# A minibinder for a Bombilactobacillus methyltransferase

The target is methylated-DNA--[protein]-cysteine S-methyltransferase from Bombilactobacillus.

Target sequence: MLFRQIYHSPIGEITIIASDKALVGVWLADQKYFAEGLPNQTIKNQANVITQLVDQWLELYFHKSPPLQLQITYNNTRLTPFRQQVWQTLQTVPWGQTITYQQLAQQVANKNYTRAVAQAVSHNPFTLIVPCHRVVGQGHQLTGFAGGLVRKRWLLNWEQ

Starting binder sequence: DEQIDLSGAQLQELLSIYLDFVRTHRRLVREIAATRDGGRRARLKRELARAGRHWRRRFARAYAEMRRANAA

Computed backbone of the complex, before any changes:
Amino acid sequence: MLFRQIYHSPIGEITIIASDKALVGVWLADQKYFAEGLPNQTIKNQANVITQLVDQWLELYFHKSPPLQLQITYNNTRLTPFRQQVWQTLQTVPWGQTITYQQLAQQVANKNYTRAVAQAVSHNPFTLIVPCHRVVGQGHQLTGFAGGLVRKRWLLNWEQ
Amino acid sequence: DEQIDLSGAQLQELLSIYLDFVRTHRRLVREIAATRDGGRRARLKRELARAGRHWRRRFARAYAEMRRANAA
Repeated sequence: MLFRQIYHSPIGEITIIASDKALVGVWLADQKYFAEGLPNQTIKNQANVITQLVDQWLELYFHKSPPLQLQITYNNTRLTPFRQQVWQTLQTVPWGQTITYQQLAQQVANKNYTRAVAQAVSHNPFTLIVPCHRVVGQGHQLTGFAGGLVRKRWLLNWEQ
Repeated sequence: DEQIDLSGAQLQELLSIYLDFVRTHRRLVREIAATRDGGRRARLKRELARAGRHWRRRFARAYAEMRRANAA
């Protein structure tokens, strides 16, 4: 059984999906890879404790109060050990700071993994919670974001 | 620090801590926006910062206790 809650943000609707035990996804309206890794289960349009935690996290985020990392279980069918490493490393990039794809690859493994890291970043199913918008190209180029470059720029400016 | 499976009661406790701070944050932000006096605004901003520090410590303490309880 999955639970769905909607958060209305300045950059569009955010869909929060969780089981009774884990966060399954957080997706922006019209983003690339929307609902990727969502298991084939019944979804109730009803909040649970986990969707409410994310809802409150988003409330702080969109009111310029940097929220704490949620200490909850993340579970999505597209999780792999490599992706988990990338996404966990991303959660260490603070509000208002950025990291390059190459720097992130070095922290996860080494510079030769830059392309594999970029793929993992683009397929992040926990938008904002795992701050993939904070990953940039060399020279601070906004090279990609599943939510689109306009929203990436908005998020980066929001965190200044 | 590995992810741990939290019980329904433990998740509810984390939610309560978040809700308490979100409520306080909303109130103080509204008061700051409504206040024109610079001295009063500065005091309210300091109160908001204090509330945030208190919340962060409370959340960290609660989670540490949950980790210890679940390891037993």

All structures and binding effects described here are predicted by computer, not measured at the bench.

## The face formed by the two helices

Round 1 makes the change R56E in the binder's second helix, where R56 hydrogen-bonds to the backbone of target P66 and rests on target L68. Adding R56E should make binding far weaker than that of the template, meaning the best design so far, here the starting binder. The variant has no reliable bound pose. A negative charge may be unwelcome beside a backbone carbonyl and a leucine, and the template keeps R56.

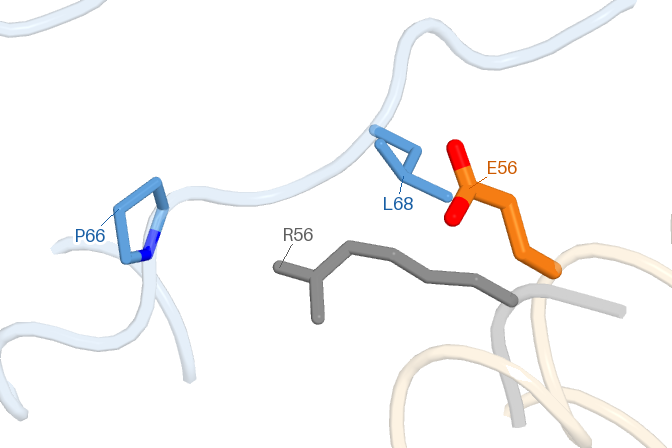
R56E beside target P66 and L68, with the old side chain in gray, the new one in orange and target residues in blue. In every panel, a dashed line is a polar contact in that particular model; a bond that most other predictions lack is treated as absent in the text.

Round 2 tries L19P in the first helix, where the leucine lies against target Q56. Should the binder carry L19P, its affinity is predicted to fall steeply, so the change is dropped. No convincing complex emerges. Proline lacks the backbone NH that a helix needs for hydrogen bonding, so it probably distorts this one.

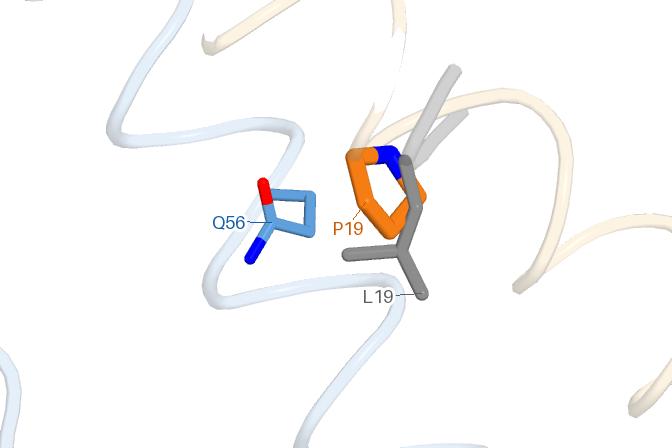
L19P beside target Q56.

Round 3 tests L11I, at a first-helix leucine touching target V49 and I50. In the L11I variant, the modelled interaction is greatly weakened, and L11 stays. The binder cannot be placed with confidence. Isoleucine is just as large but branches closer to the backbone, which suggests that this hydrophobic patch is sensitive to shape.

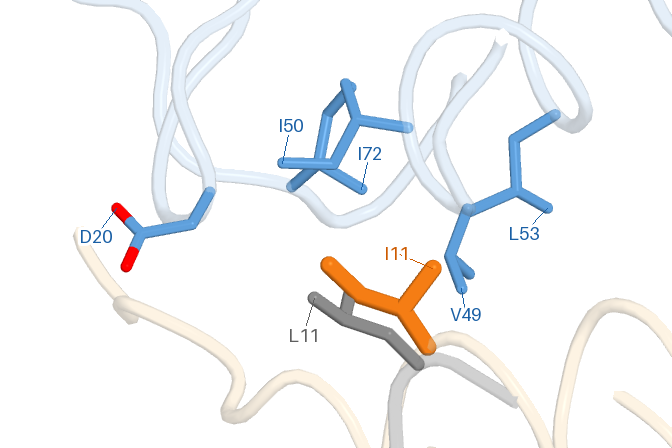
L11I laid onto the earlier design's pose, near target V49, I50 and L53.

Round 4 pairs L19R with V29L in the first helix. Binder L19 touches target Q56, while binder V29 has no lasting contact. For this pair, predicted affinity goes up, and the variant becomes the template. R19 keeps the contact with target Q56 and adds a hydrogen bond to target Q52, while L29 reaches target H63.

Elsewhere, binder Q12 meets target V49, binder R26 shifts its packing from target E59 to H63, and binder H25 leaves target L60. The new hydrogen bond or the added packing could be responsible, but the changes arrive together and neither can take the credit alone.

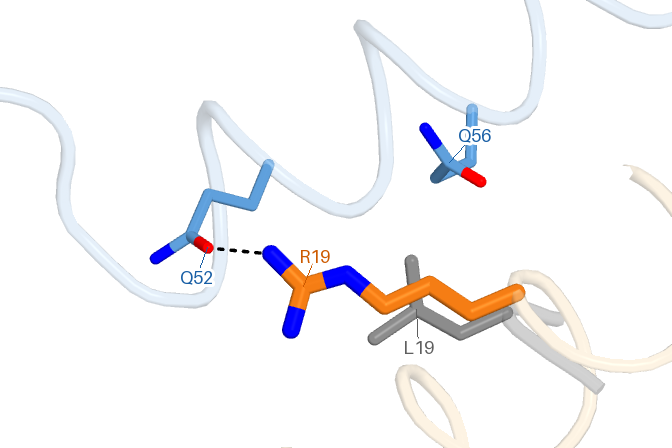
L19R beside target Q52 and Q56.

Round 5 combines L15F and F21L on the same helix. Binder L15 sits against target V49, Q52 and L53, and binder F21 against target L60. What the pair does to predicted binding is weaken it severely, and neither change is kept. Without a trustworthy pose, the cause is uncertain: the added ring may crowd position 15, the lost ring may leave target L60 less covered, or both.

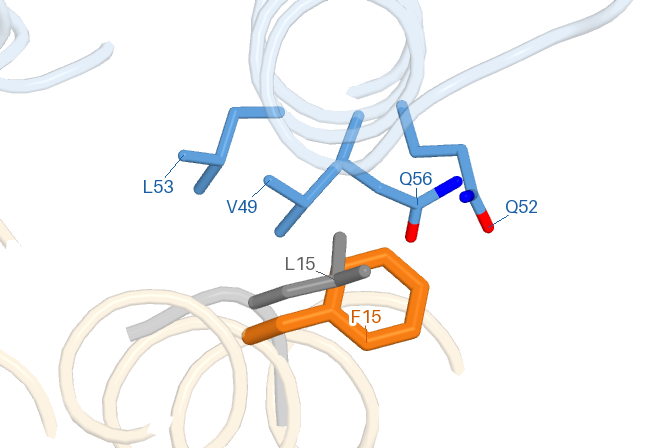
L15F laid onto the earlier design's pose, near target V49, Q52, L53 and Q56.

Round 6 introduces Y18D. This first-helix tyrosine contacts target Q56, W57, L60 and L70 and hydrogen-bonds to the backbone of target L68. The resulting design is expected to be a far looser binder than the template, which keeps Y18. No dependable pose is found. Aspartate is probably too short for that hydrogen bond, and it puts a charge where a ring fills a largely hydrophobic site.

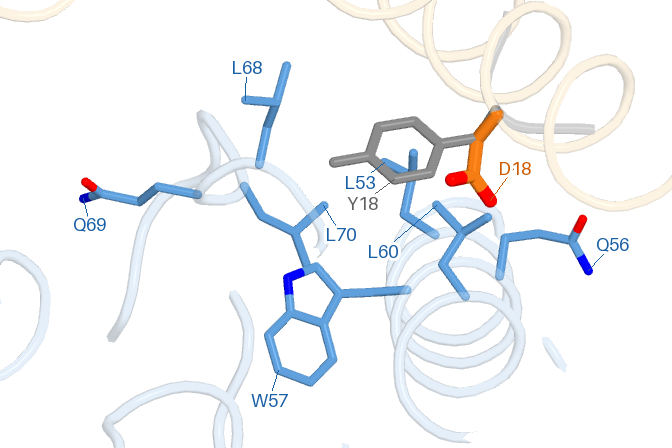
Y18D laid onto the earlier design's pose, among target Q56, W57, L60, L68 and L70.

## The binder's N-terminal loop

Round 7 makes the change D1M at the binder's first residue, which has no stable contact with the target. Adding D1M should make binding much tighter, and it joins the template. M1 nestles among target Y74, W87, Q88, Q91 and F126, and its backbone hydrogen-bonds to target Q88. Binder I4 now packs against target Q71 and pairs with it backbone to backbone, while binder D5 loses its hydrogen bond to target T73. Flexible, nonpolar methionine suits an aromatic pocket and probably anchors the whole loop.

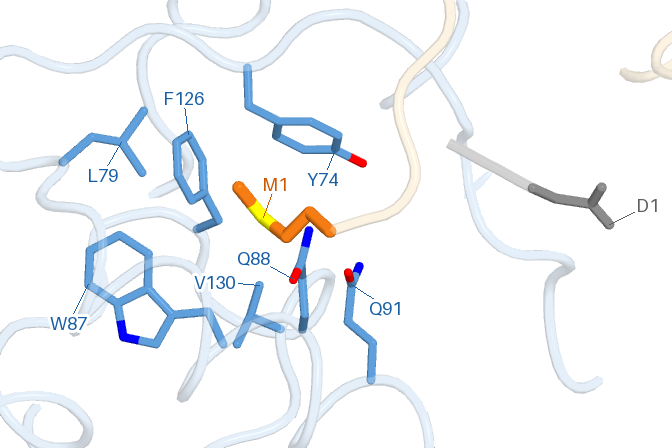
D1M with the old binder laid onto the new pose, among target Y74, W87, Q88, Q91 and F126.

Round 8 tries E2P next door, where the glutamate touches target Q71. Should the binder carry E2P, its affinity is expected to hold about steady, so the template keeps E2. The proline touches target Q69 as well as Q71, and binder L14 meets target L53. The loop seems to tolerate proline, but the extra contacts bring no clear benefit.

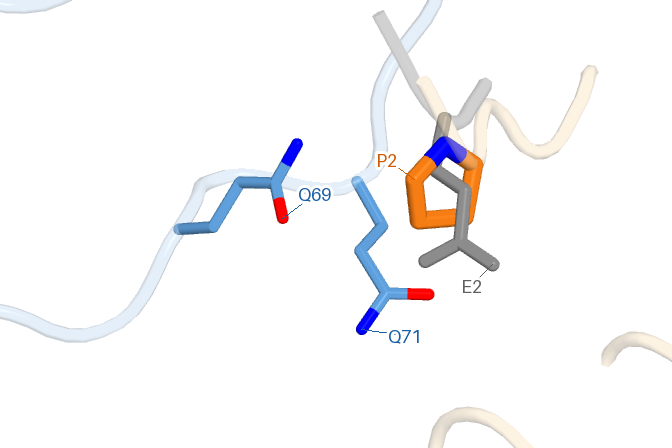
E2P beside target Q69 and Q71.

## Around target Q56, L60 and L68

Round 9 tests W55F in the second helix, where the tryptophan lies on target L60 and L68. In the W55F variant, the computed interaction is strengthened, and the change is carried forward. F55 touches the same leucines. Binder L14 gains contact with target L53, binder I4 moves its backbone hydrogen bond from target Q71 to T73, and binder L29 leaves target H63. The smaller ring may let the helices settle better, though its own contacts do not explain the gain.

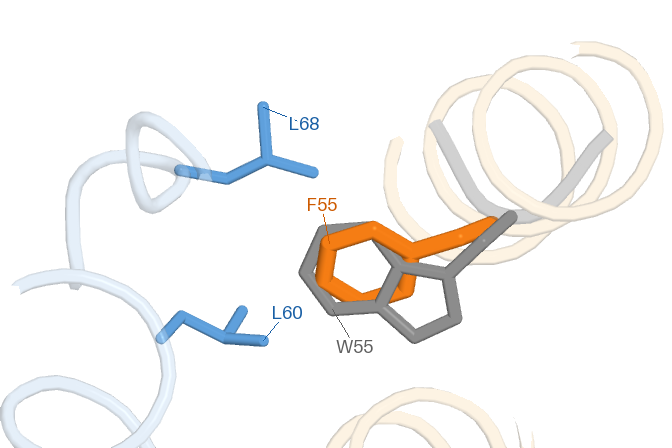
W55F against target L60 and L68.

Round 10 joins R19N to R56I. In the template, R19 hydrogen-bonds to target Q52 and leans on target Q56, while R56 now touches only target L68. For this pair, predicted affinity goes sharply down, and both arginines stay. N19 still meets target Q56 but loses the hydrogen bond, and I56 still meets target L68. Such small differences hardly explain so large a drop. Both new residues favor helices less than arginine does, which may contribute, but their effects cannot be separated.

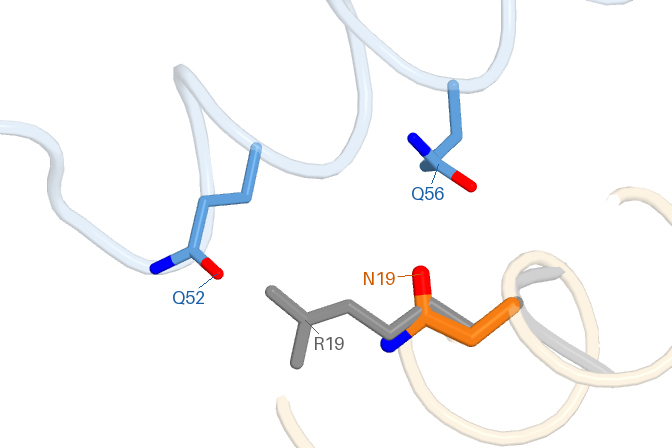
R19N beside target Q52 and Q56.

Round 11 introduces V22L in the first helix, where the valine fits against target Q56, E59 and L60. What V22L does to modelled binding is weaken it, so V22 remains. Leucine touches the same residues, but binder R19 loses its hydrogen bond to target Q52. The larger side chain may be wedging the surfaces apart.

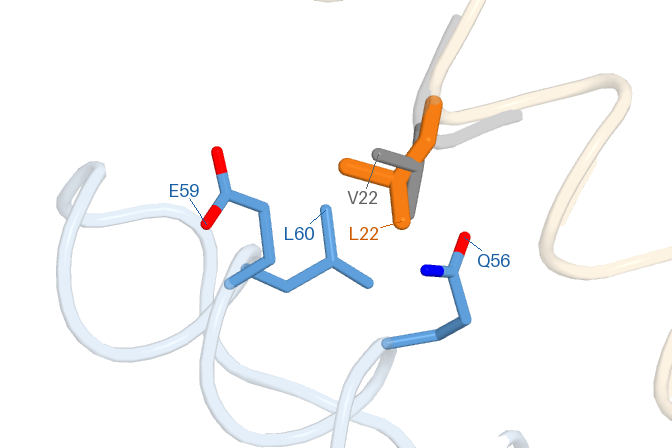
V22L against target Q56, E59 and L60.

## The rim and the loop between the helices

Round 12 evaluates R67N near the end of the second helix, where the arginine hydrogen-bonds to target Q71. The resulting design is predicted to be about as tight a binder as the template, which is left as it is. N67 makes no persistent contact, so that hydrogen bond seems to be worth little, perhaps because water can replace it.

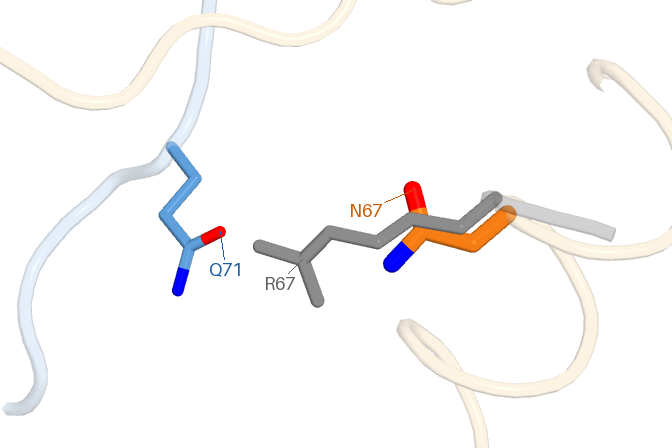
R67N near target Q71.

Round 13 makes the change T35S in the binder's connecting loop, at a residue with no regular partner on the target. Adding T35S should make binding much the same, and it is not adopted. Serine likewise finds no partner, so the missing methyl group probably goes unnoticed at the interface.

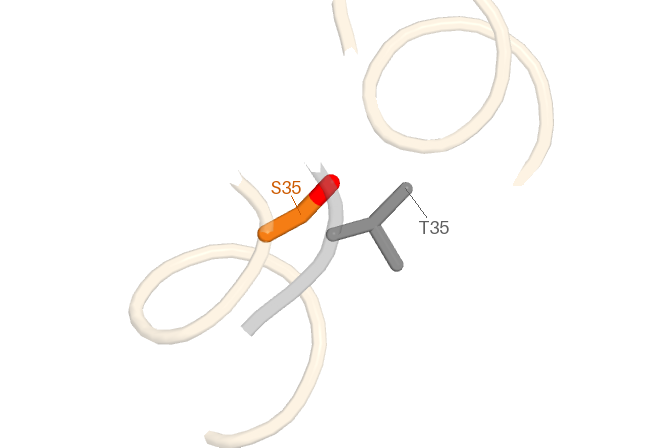
T35S, with no target residue close enough to be drawn.

## Side chains facing target Q52, Q56 and L68

Round 14 tries V22N, returning to the valine that touches target Q56, E59 and L60. Should the binder carry V22N, its computed affinity will stay roughly level, and the template keeps V22. N22 hydrogen-bonds to both the backbone and side chain of target Q56 while still touching target E59 and L60. Binder I4 regains its backbone pairing with target Q71, and binder R19 loses its bond to target Q52.

That same bond is lost with V22L, so its loss alone is unlikely to explain round 11. Asparagine may be tolerated because it is more compact than leucine and finds partners for its polar groups.

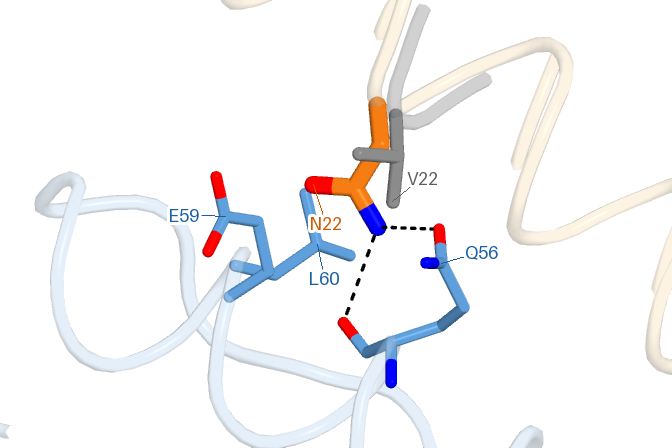
V22N against target Q56, E59 and L60.

Round 15 tests R56V, at the second-helix arginine resting on target L68. In the R56V variant, the predicted interaction is essentially preserved, and the template is unchanged. Valine keeps the contact, so a positive charge appears unnecessary in this template. This hints that the trouble in round 1 comes from introducing glutamate, although the template was different then.

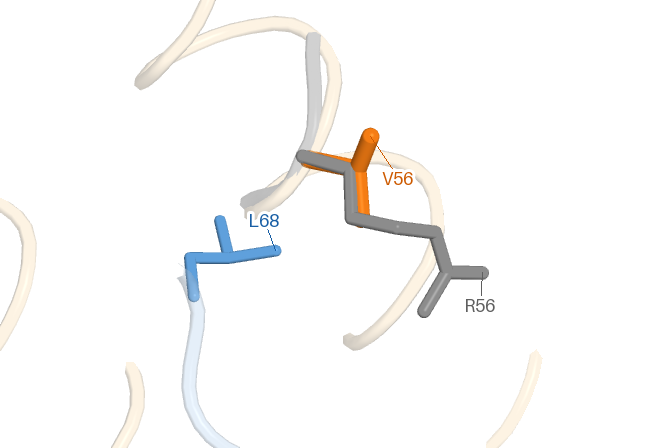
R56V beside target L68.

Round 16 introduces R19S, at the arginine that hydrogen-bonds to target Q52 and lies along target Q56. For R19S, predicted affinity is about flat, and R19 is retained. Serine trades those contacts for a hydrogen bond to target Q56. The bond to target Q52 thus looks replaceable, a reason not to assume that it explains round 4 or round 10.

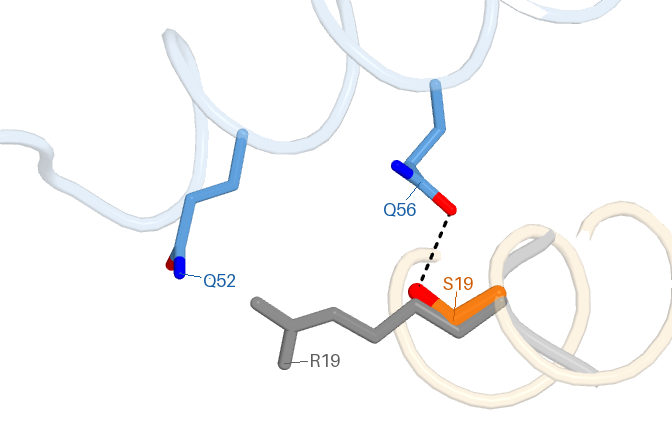
R19S beside target Q52 and Q56.

## The whole interface

The best design overall carries D1M, L19R, V29L and W55F. It has a confidently modelled interface and is predicted to bind far better than the starting binder.

Final binder sequence: MEQIDLSGAQLQELLSIYRDFVRTHRRLLREIAATRDGGRRARLKRELARAGRHFRRRFARAYAEMRRANAA

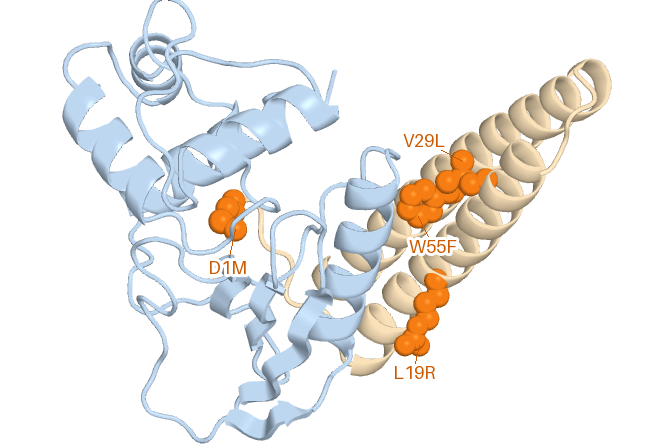
The final complex, with the target in pale blue, the binder in pale orange and the side chains that differ from the start as orange spheres.

The predictions favor a binder that covers the target's hydrophobic surface from V49 to L70 and also reaches the pocket around target Y74 and W87. On the binder, that means methionine at position 1, leucine at 11, tyrosine at 18 and phenylalanine over tryptophan at 55. Binder L15 and F21 are worth keeping, as are R19 and L29, though the evidence for each comes from a paired change.

Binder position 22 suits a compact residue, valine or asparagine. Position 19 accepts arginine or serine, position 56 accepts arginine or valine, and positions 2, 35 and 67 tolerate the changes tried. The predictions argue against proline at 19, negative charge at 18 or 56, isoleucine at 11 and leucine at 22, and against combining L15F with F21L or R19N with R56I.